# A minibinder against an archaeal phosphoglycolate phosphatase

A tryptophan on one of the target's helices was the landmark of this site, its broad indole ring lying among polar and charged neighbours. The target was a phosphoglycolate phosphatase from Archaea, and the binder was a 94-residue miniprotein.

Target sequence: MDVGKMRKTIISPSIEVVAFDVYGVILATTDEKAPRKGIIRLLDEGTWEGLTFCTCSDALTEDVLSGLNKADINPRYFDNFFKMPRKGANFNKQPKDFLPILKYYNLLKEPNKLLVIGDRKERDINPALKLGCQAIHVPMYYKRSSNIDINNYVKFLQK

Starting binder sequence: MSYERFGNILIVSLEEYEKLSGKKVKFVAVYLIPDAKKKAVFVKDEKGDAYVVIVPAEELKELLEELKKAGNVGVRYAEPRERLRKKLLKILSQ

The two are predicted to dock like this:
């Protein structure tokens, strides 16, 4: 799917928790770990709405916290940092397991209240949808020259 | 300390907020909650820290004037999402 066909999504009012992938979504995948355009605005608007944020990264939590600090993104935006195991050589195409997140937030009976935001269809989007979660696919943020504002694809404010 | 937390929001009394104040403010919203003796005011400071300040209704005007002095802020009115609304109603009923 090309970037021009990923429509901006105003999230469902049923959403209470948002789980972000980090590298490729919030931060660049390059060595600089530069912040994505619009991420602070998105987080502020969601905080004001009363959304709970967490991360669901392949990276160690220590590395996620270091990357957020280097990018001047306050880690207190996030309630929890979930580590997604890397299994096998082609883990980027293996589905993430979102059950621990649903269990932590008591959403096993209401998975549609969890929104997953990710850049990999097979690893992030499809497994979330399979569990009954909601999901938004955003273009991968590689480096500063390819930085596309996340607010082009997702809006937390209602109306 | 009587602080409560909702996600990345610290819920504080007006008195507690005043001990934390001295930072510039970037955003202010007043939550529309029916029980009118107290108000809940969302404040985001320049560092990115988020608060909900529980304030007696009669002190709201003074608080908003002080927040305007602390920054170049517009004030919005909004409905919180269900989980936050329930949390605030519980606190306001005390």

All structures and binding outcomes here were computed from modelled interfaces, and none was measured.

In the starting model, the binder's strands lay against the target helix bearing D44, T47 and W48. Binder residues F27, A29, Y31, F42, R76 and A78 surrounded target W48. To one side, binder N8 met target T47 and Y77, and binder D49 paired with target R76. To the other, binder R81 reached between target E49 and the loop around target P13. Each mutant was built on the best design so far, the incumbent, and compared with it.

## K44Q

The K44Q mutant gave a gain in predicted affinity. Binder K44, on the fourth strand, had formed a salt bridge with target D44. Glutamine gave up the charge but still lay against D44, and it hydrogen-bonded to both that residue and target W48. Nearby, binder K26 gained a hydrogen bond to target Y77, while binder F6 and L84 slipped away from target G50.

An amide can both donate and accept hydrogen bonds, and linking two residues of the target helix may have been worth more than one ion pair. The mutant became the incumbent.

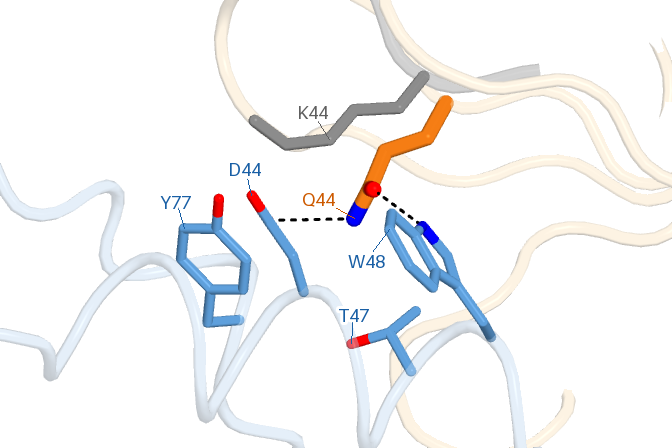
K44Q beside target D44, T47, W48 and Y77, with the old side chain in gray, the new one in orange and the target's residues in blue. Each close-up shows one of several predicted models, with close polar atoms joined by dashes; the text goes by what most predictions agree on, which may be fewer bonds.

## R5K/F6K

For the R5K/F6K mutant, the interface was predicted to bind better. Both edits lay on the binder's first strand. Position 5 made no lasting contact as either arginine or lysine. At position 6, phenylalanine had only grazed target G50 and T52, whereas lysine hydrogen-bonded to the backbone of G50 and to T52. Elsewhere, binder D49 settled against target R76, and binder R83 reached the backbone of target Y105 and N106.

A flexible amine plausibly suited these polar groups, although the gain could not be assigned to either edit alone. Both were carried forward.

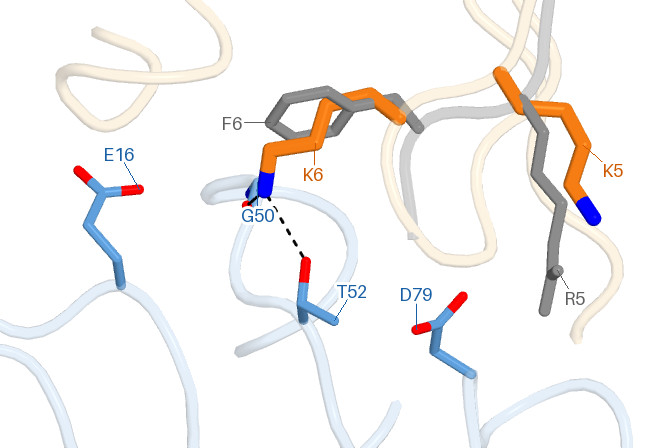
R5K/F6K, with target E16, G50, T52 and D79.

## R81W/L84N

Modelled binding after R81W/L84N moved sharply downward relative to the incumbent. Binder R81, in the loop before the third helix, had hydrogen-bonded to the backbone of target S12, P13 and I15. It had also lain against target E49 and L51, holding E49 through a salt bridge and a backbone-to-backbone hydrogen bond. Binder L84, in that helix, had rested on target G50.

The mutant could not be placed reliably on the target, so its new contacts were unknown. Tryptophan lacks the charge and the multiple donors of a guanidinium group, making the loss of R81 the likelier cause, though L84N may have contributed. Neither edit was kept.

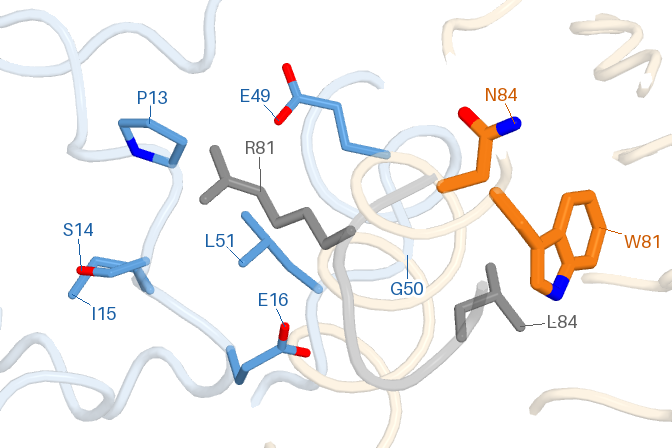
R81W/L84N laid onto the earlier design's pose, with target P13, S14, I15, E16, E49, G50 and L51.

## Q44I

Carrying Q44I, the binder formed a much weaker predicted interaction than the incumbent did. Glutamine had lain against target D44 and hydrogen-bonded to it, but isoleucine only brushed target D44 and T47. Binder K6 also lost both its hydrogen bonds, and binder R81 lost its bond to target S12.

Lysine and glutamine could each offer the aspartate a polar partner at the end of a long chain. The short, branched hydrocarbon could not, which probably explained its cost. Q44 stayed.

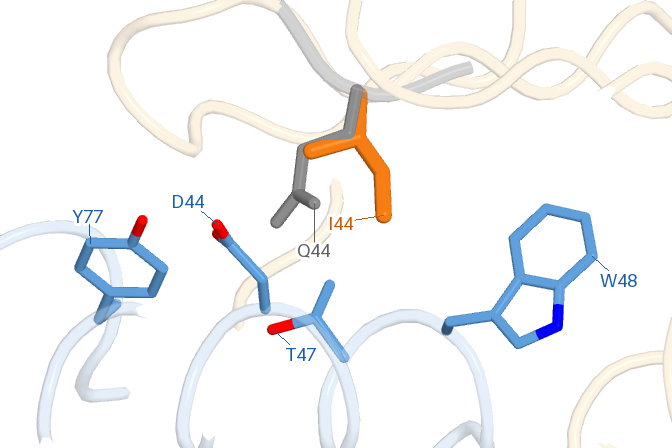
Q44I, with target D44, T47, W48 and Y77.

## K26Y

The K26Y mutant brought a large loss of predicted affinity. From the third strand, binder K26 had made a salt bridge with target D44 and a hydrogen bond to target Y77. Tyrosine kept neither and scarcely reached D44. Binder R83 found new contacts with target I15 and L51, but binder K6 lost its hydrogen bonds and R81 let go of target P13.

With position 44 now neutral, K26 had supplied the binder's only salt bridge to D44, and a rigid, uncharged ring was apparently a poor replacement. The lysine was retained.

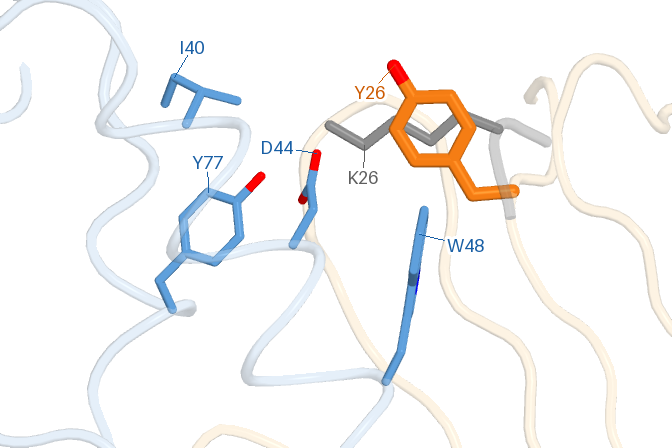
K26Y, with target I40, D44, W48 and Y77.

## K6F/F42I

For the K6F/F42I mutant, the computed interface bound better. Restoring phenylalanine at position 6 removed the hydrogen bonds to target G50 and T52, leaving only a glancing contact. On the fourth strand, F42 had touched both target T47 and W48, whereas isoleucine lay against W48 alone. Binder K5 gained a salt bridge with target D79, while binder I9 drew back from target T47 and binder R83 left target Y105 and N106.

The contacts did not readily explain the gain. A smaller hydrophobic residue may have seated the tryptophan better, but neither edit was tested alone. The K6 hydrogen bonds were at least dispensable in this setting. The new incumbent carried R5K/F42I/K44Q relative to the start.

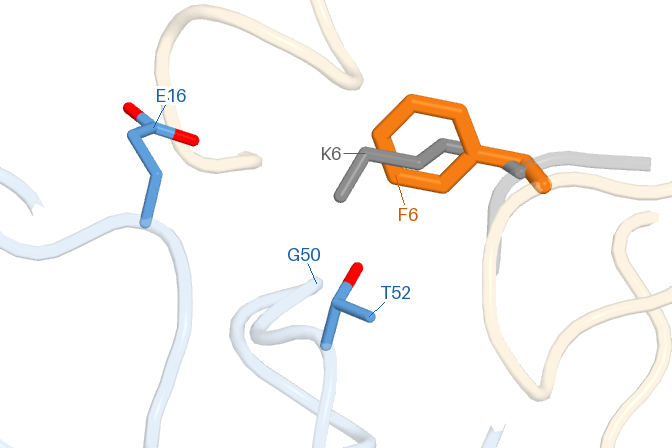
K6F, with target E16, G50 and T52.

## I9V/I42R

According to the model, binding fell steeply after I9V/I42R. Binder I9, on the second strand, had lightly touched target T47 and G50, and valine made no lasting contact. Arginine at position 42 abandoned target W48 to lie against target T47 and hydrogen-bond to its backbone. Binder Q44 also moved against T47, but three hydrogen bonds disappeared: binder N8 to target T47, binder Y31 to target W48, and binder R81 to target S12.

A long, charged side chain may have disturbed the hydrophobic surroundings of the indole, though the shortening at position 9 could have shared the blame. Both edits were discarded.

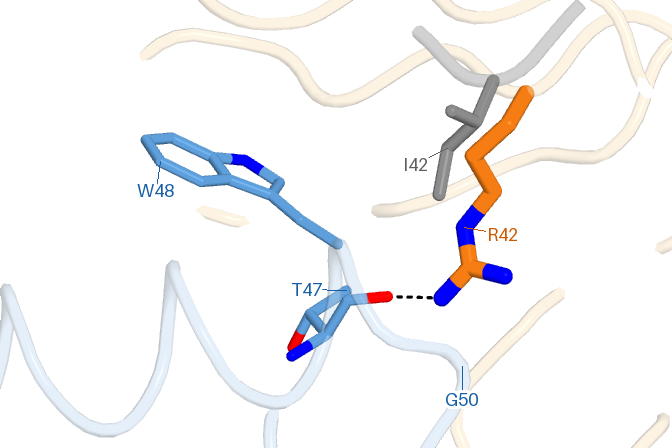
I42R, with target T47, W48 and G50.

## G7V/D49E

With G7V/D49E, the binder was predicted to interact more weakly than the incumbent. In the loop after the first strand, valine filled space against target T52 and D79, which glycine had hardly reached. On the fifth strand, glutamate preserved the aspartate's hydrogen bond to target N74 and its salt bridge with target R76. Binder R81 and L84 gained contact with target G50, but binder K5 lost its salt bridge with target D79.

Valine may have crowded that ion pair or strained a turn suited to glycine, and the longer glutamate may have been harder to hold in place. These effects were not separated, and the incumbent stood.

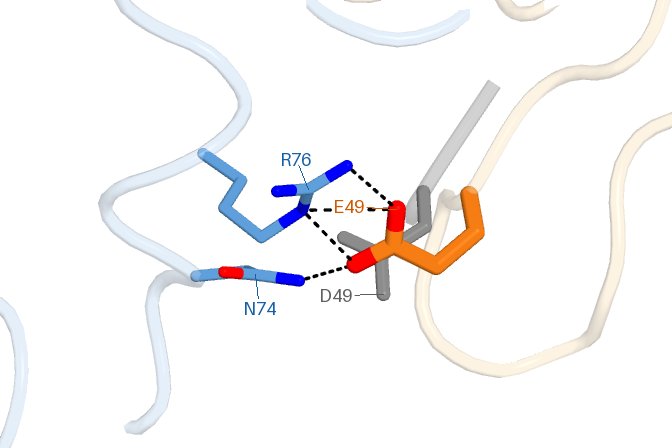
D49E, with target N74 and R76.

## L89E

The L89E mutant showed a loss of predicted affinity. Neither residue at this position in the binder's third helix made lasting contact with the target, so the interface offered no explanation. Replacing a leucine with a charge might have loosened the helix against the binder's own core. L89 was kept.

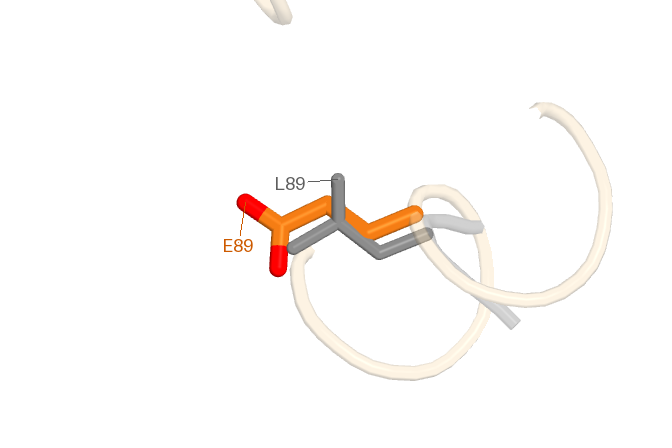
L89E, with the old binder laid onto the new pose and no target residue close enough to be drawn.

## K26Y/A50F

For the K26Y/A50F mutant, the interface was expected to bind far worse. Tyrosine again removed the links from binder position 26 to target D44 and Y77. On the fifth strand, binder A50 had just reached target T47, whereas phenylalanine spread across target D44, T47 and W48. Binder I9 regained contact with T47, and binder K47 lost a backbone hydrogen bond to target N74.

K26Y alone had already been costly in an earlier incumbent. The added aromatic surface did not rescue it, but the effect of A50F by itself remained unknown. Neither edit went forward.

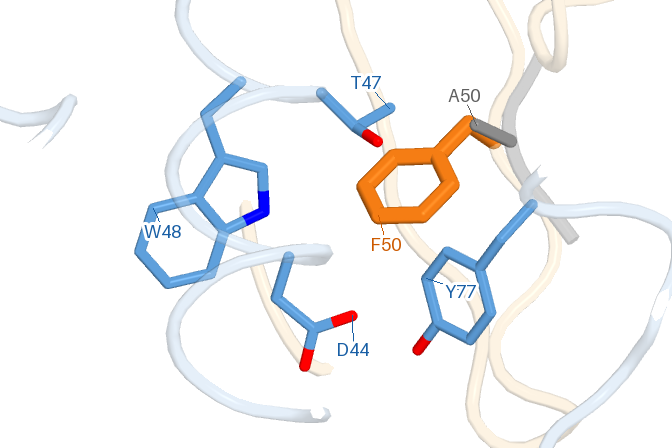
A50F, with target D44, T47, W48 and Y77.

## F27H

Computed binding after F27H moved downward from that of the incumbent. Binder F27, on the third strand, had lain against target W48, and histidine did the same. The imidazole is flat and aromatic, but smaller and more polar than a phenyl ring, so it probably made a poorer partner for the indole. F27 remained.

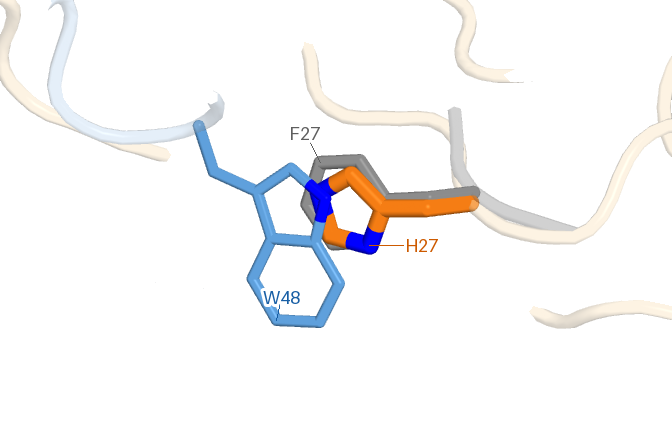
F27H, with target W48.

## Y31F

Carrying Y31F, the binder made a far weaker modelled interaction than the incumbent. Binder Y31, also on the third strand, had hydrogen-bonded to the backbone of target W48. Phenylalanine lost that bond and only skimmed the tryptophan. A new hydrogen bond from binder R83 to target T52 did not compensate.

Because the edit removed nothing but a hydroxyl group, it pointed directly to the value of that group. Backbone carbonyls near the end of a helix often lack partners, and tyrosine likely supplied one. Y31 was retained.

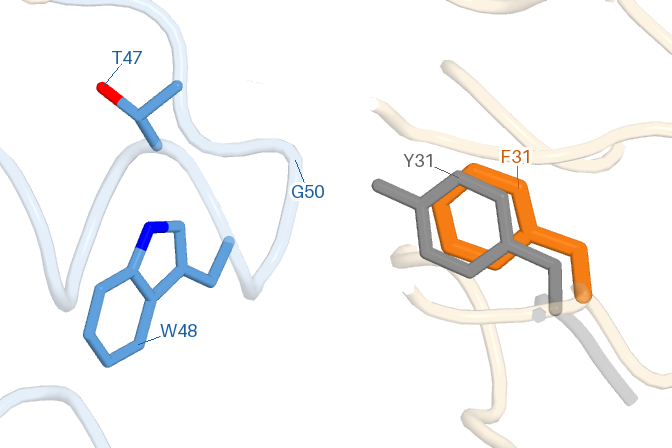
Y31F, with target T47, W48 and G50.

## F27V

The F27V mutant suffered a large drop in predicted affinity. Valine still touched target W48, but a small, branched side chain offers much less surface than a ring. The loss was greater than with histidine, suggesting that the breadth and flatness of the contact mattered. The incumbent was unchanged.

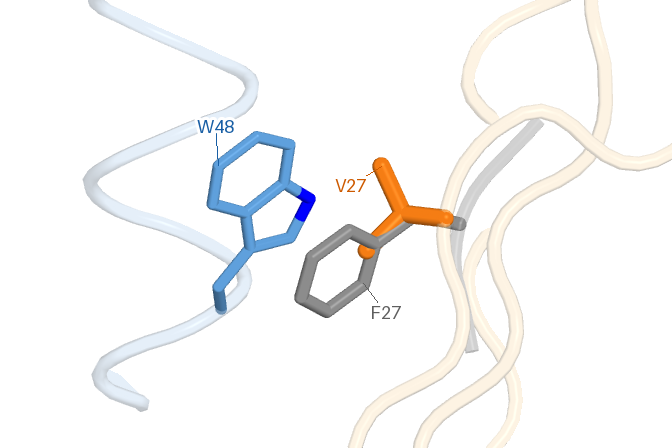
F27V, with target W48.

## Y51F

For the Y51F mutant, the interface was predicted to bind worse. Binder position 51, on the fifth strand, made no persistent target contact with or without its hydroxyl. The group may have served the binder's own structure, but the contacts left the result unexplained. The tyrosine stayed.

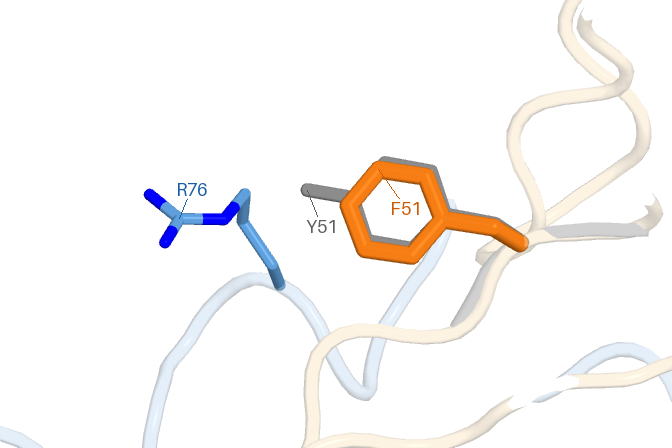
Y51F, with target R76.

## K38G

In the model, binding after K38G moved upward relative to the incumbent. Position 38 lay in a binder loop, and neither lysine nor glycine engaged the target. Glycine tolerates backbone angles that other residues resist, so it may have eased the turn between the third and fourth strands, although no contact supported that idea. The edit was adopted, giving an incumbent with R5K/K38G/F42I/K44Q.

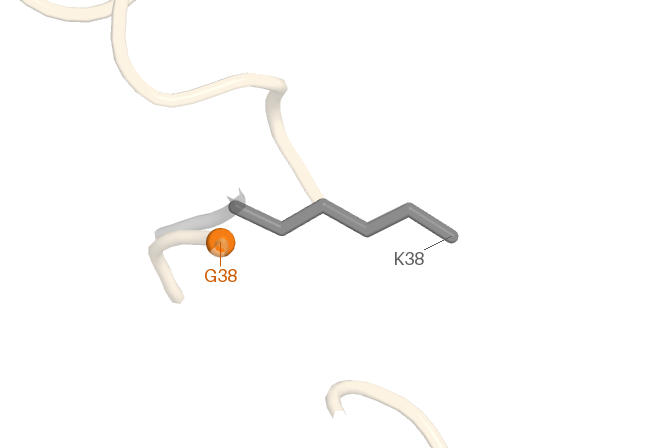
K38G, with no target residue close enough to be drawn.

## I9V/L84K

Bearing I9V/L84K, the binder was predicted to hold the target much more weakly than the incumbent did. Valine at position 9 kept a faint contact with target T47 but no longer reached target G50. Lysine at position 84 pressed on G50, which leucine had only brushed. Meanwhile, binder R81 lost its hydrogen bonds to the backbone of target S12 and E49, and binder E82 lost its backbone bond to target E16.

The lysine may have displaced the neighbouring loop. However, I9V had now appeared in two mutants with large predicted losses and could not be excluded as a cause. Both edits were dropped.

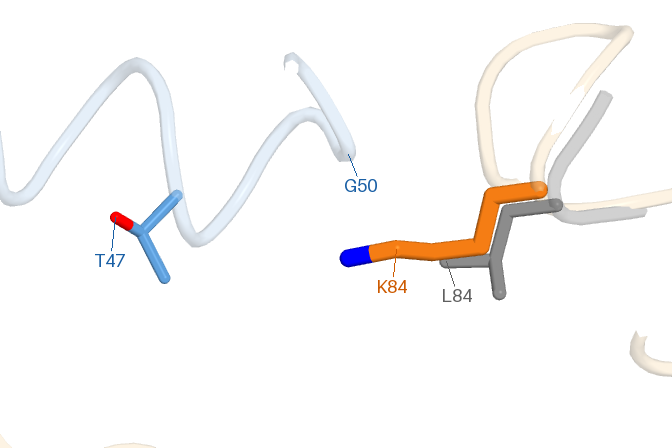
L84K, with target T47 and G50.

## F27T/E82Y

The F27T/E82Y mutant produced a large loss of predicted affinity. Threonine still touched target W48, though with a side chain about as small as valine. In the third helix, tyrosine at position 82 lay against target P13 and L157, replacing the backbone hydrogen bond to target E16. Binder F6 gained contact with target G50, but binder R81 and R83 lost hydrogen bonds to target I15 and E16, respectively.

Given the valine result, losing the ring at position 27 could have been enough, although the disturbed loop may have added to the cost. Neither edit was retained.

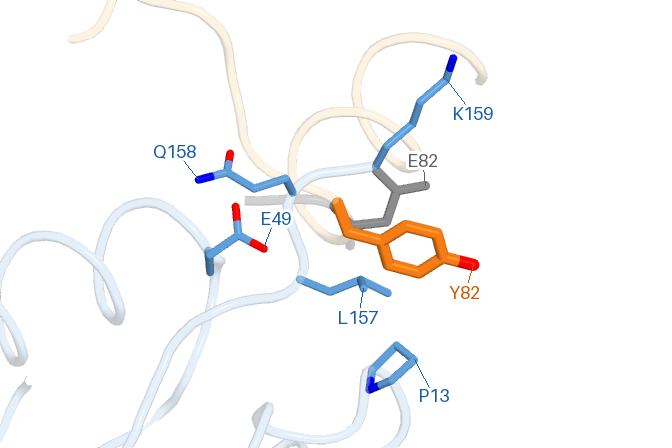
E82Y, with the old binder laid onto the new pose, beside target P13, E49, L157, Q158 and K159.

## F27L

For the F27L mutant, the modelled interface bound far worse. Unlike phenylalanine, leucine held no lasting contact with target W48, and binder D49 no longer lay closely against target R76. Leucine is strongly hydrophobic, yet it fared worse than the polar histidine. Across all the substitutions here, an aromatic face therefore seemed more important than hydrophobicity alone. F27 was kept.

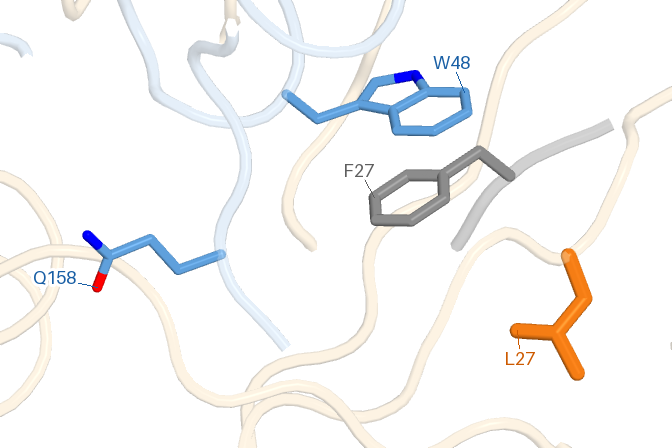
F27L, with target W48 and Q158.

## The resulting design

The best design overall carried R5K/K38G/F42I/K44Q. It was predicted to bind far better than the starting design, and its interface was modelled with confidence.

Final binder sequence: MSYEKFGNILIVSLEEYEKLSGKKVKFVAVYLIPDAKGKAVIVQDEKGDAYVVIVPAEELKELLEELKKAGNVGVRYAEPRERLRKKLLKILSQ

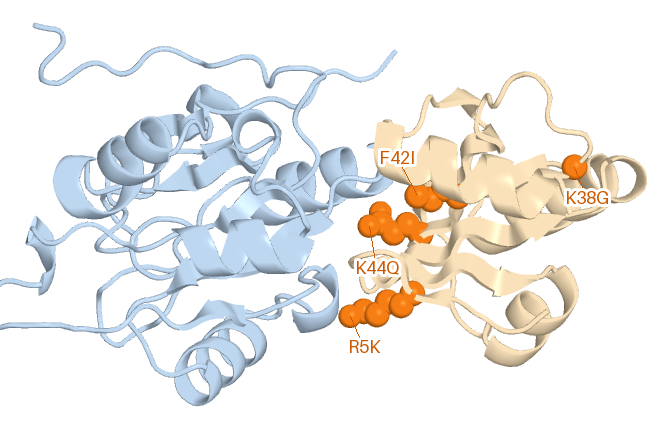
The final complex, with the target in pale blue, the binder in pale orange and the side chains that differ from the start as orange spheres.

## What the target wanted from a binder

The predictions favored a close fit around target W48: phenylalanine at binder position 27 against the indole, and a tyrosine hydroxyl at 31 for the backbone. A hydrophobic residue at 42 completed the setting, although isoleucine was judged only alongside another edit. Target D44 was best served by polar partners, with lysine at binder position 26 also reaching target Y77, and glutamine at 44 also reaching W48.

On the far side, the models favored keeping binder R81, which joined target E49 to the backbone of target S12, P13 and I15. That evidence came from a double mutant and from the fraying of these bonds in several others. Binder N8 at target T47 and Y77, D49 at target N74 and R76, and K5 at target D79 added further polar links, though their separate worth was not established.

The predictions argued against non-aromatic residues at binder position 27, loss of the hydroxyl at 31, and isoleucine or tyrosine in place of the polar partners of target D44. New bulk at the margins did not make up for lost polar links or the lost ring. Even away from the target, the models preferred G38, L89 and Y51 to the alternatives tried, so positions without contacts could not be assumed free to change.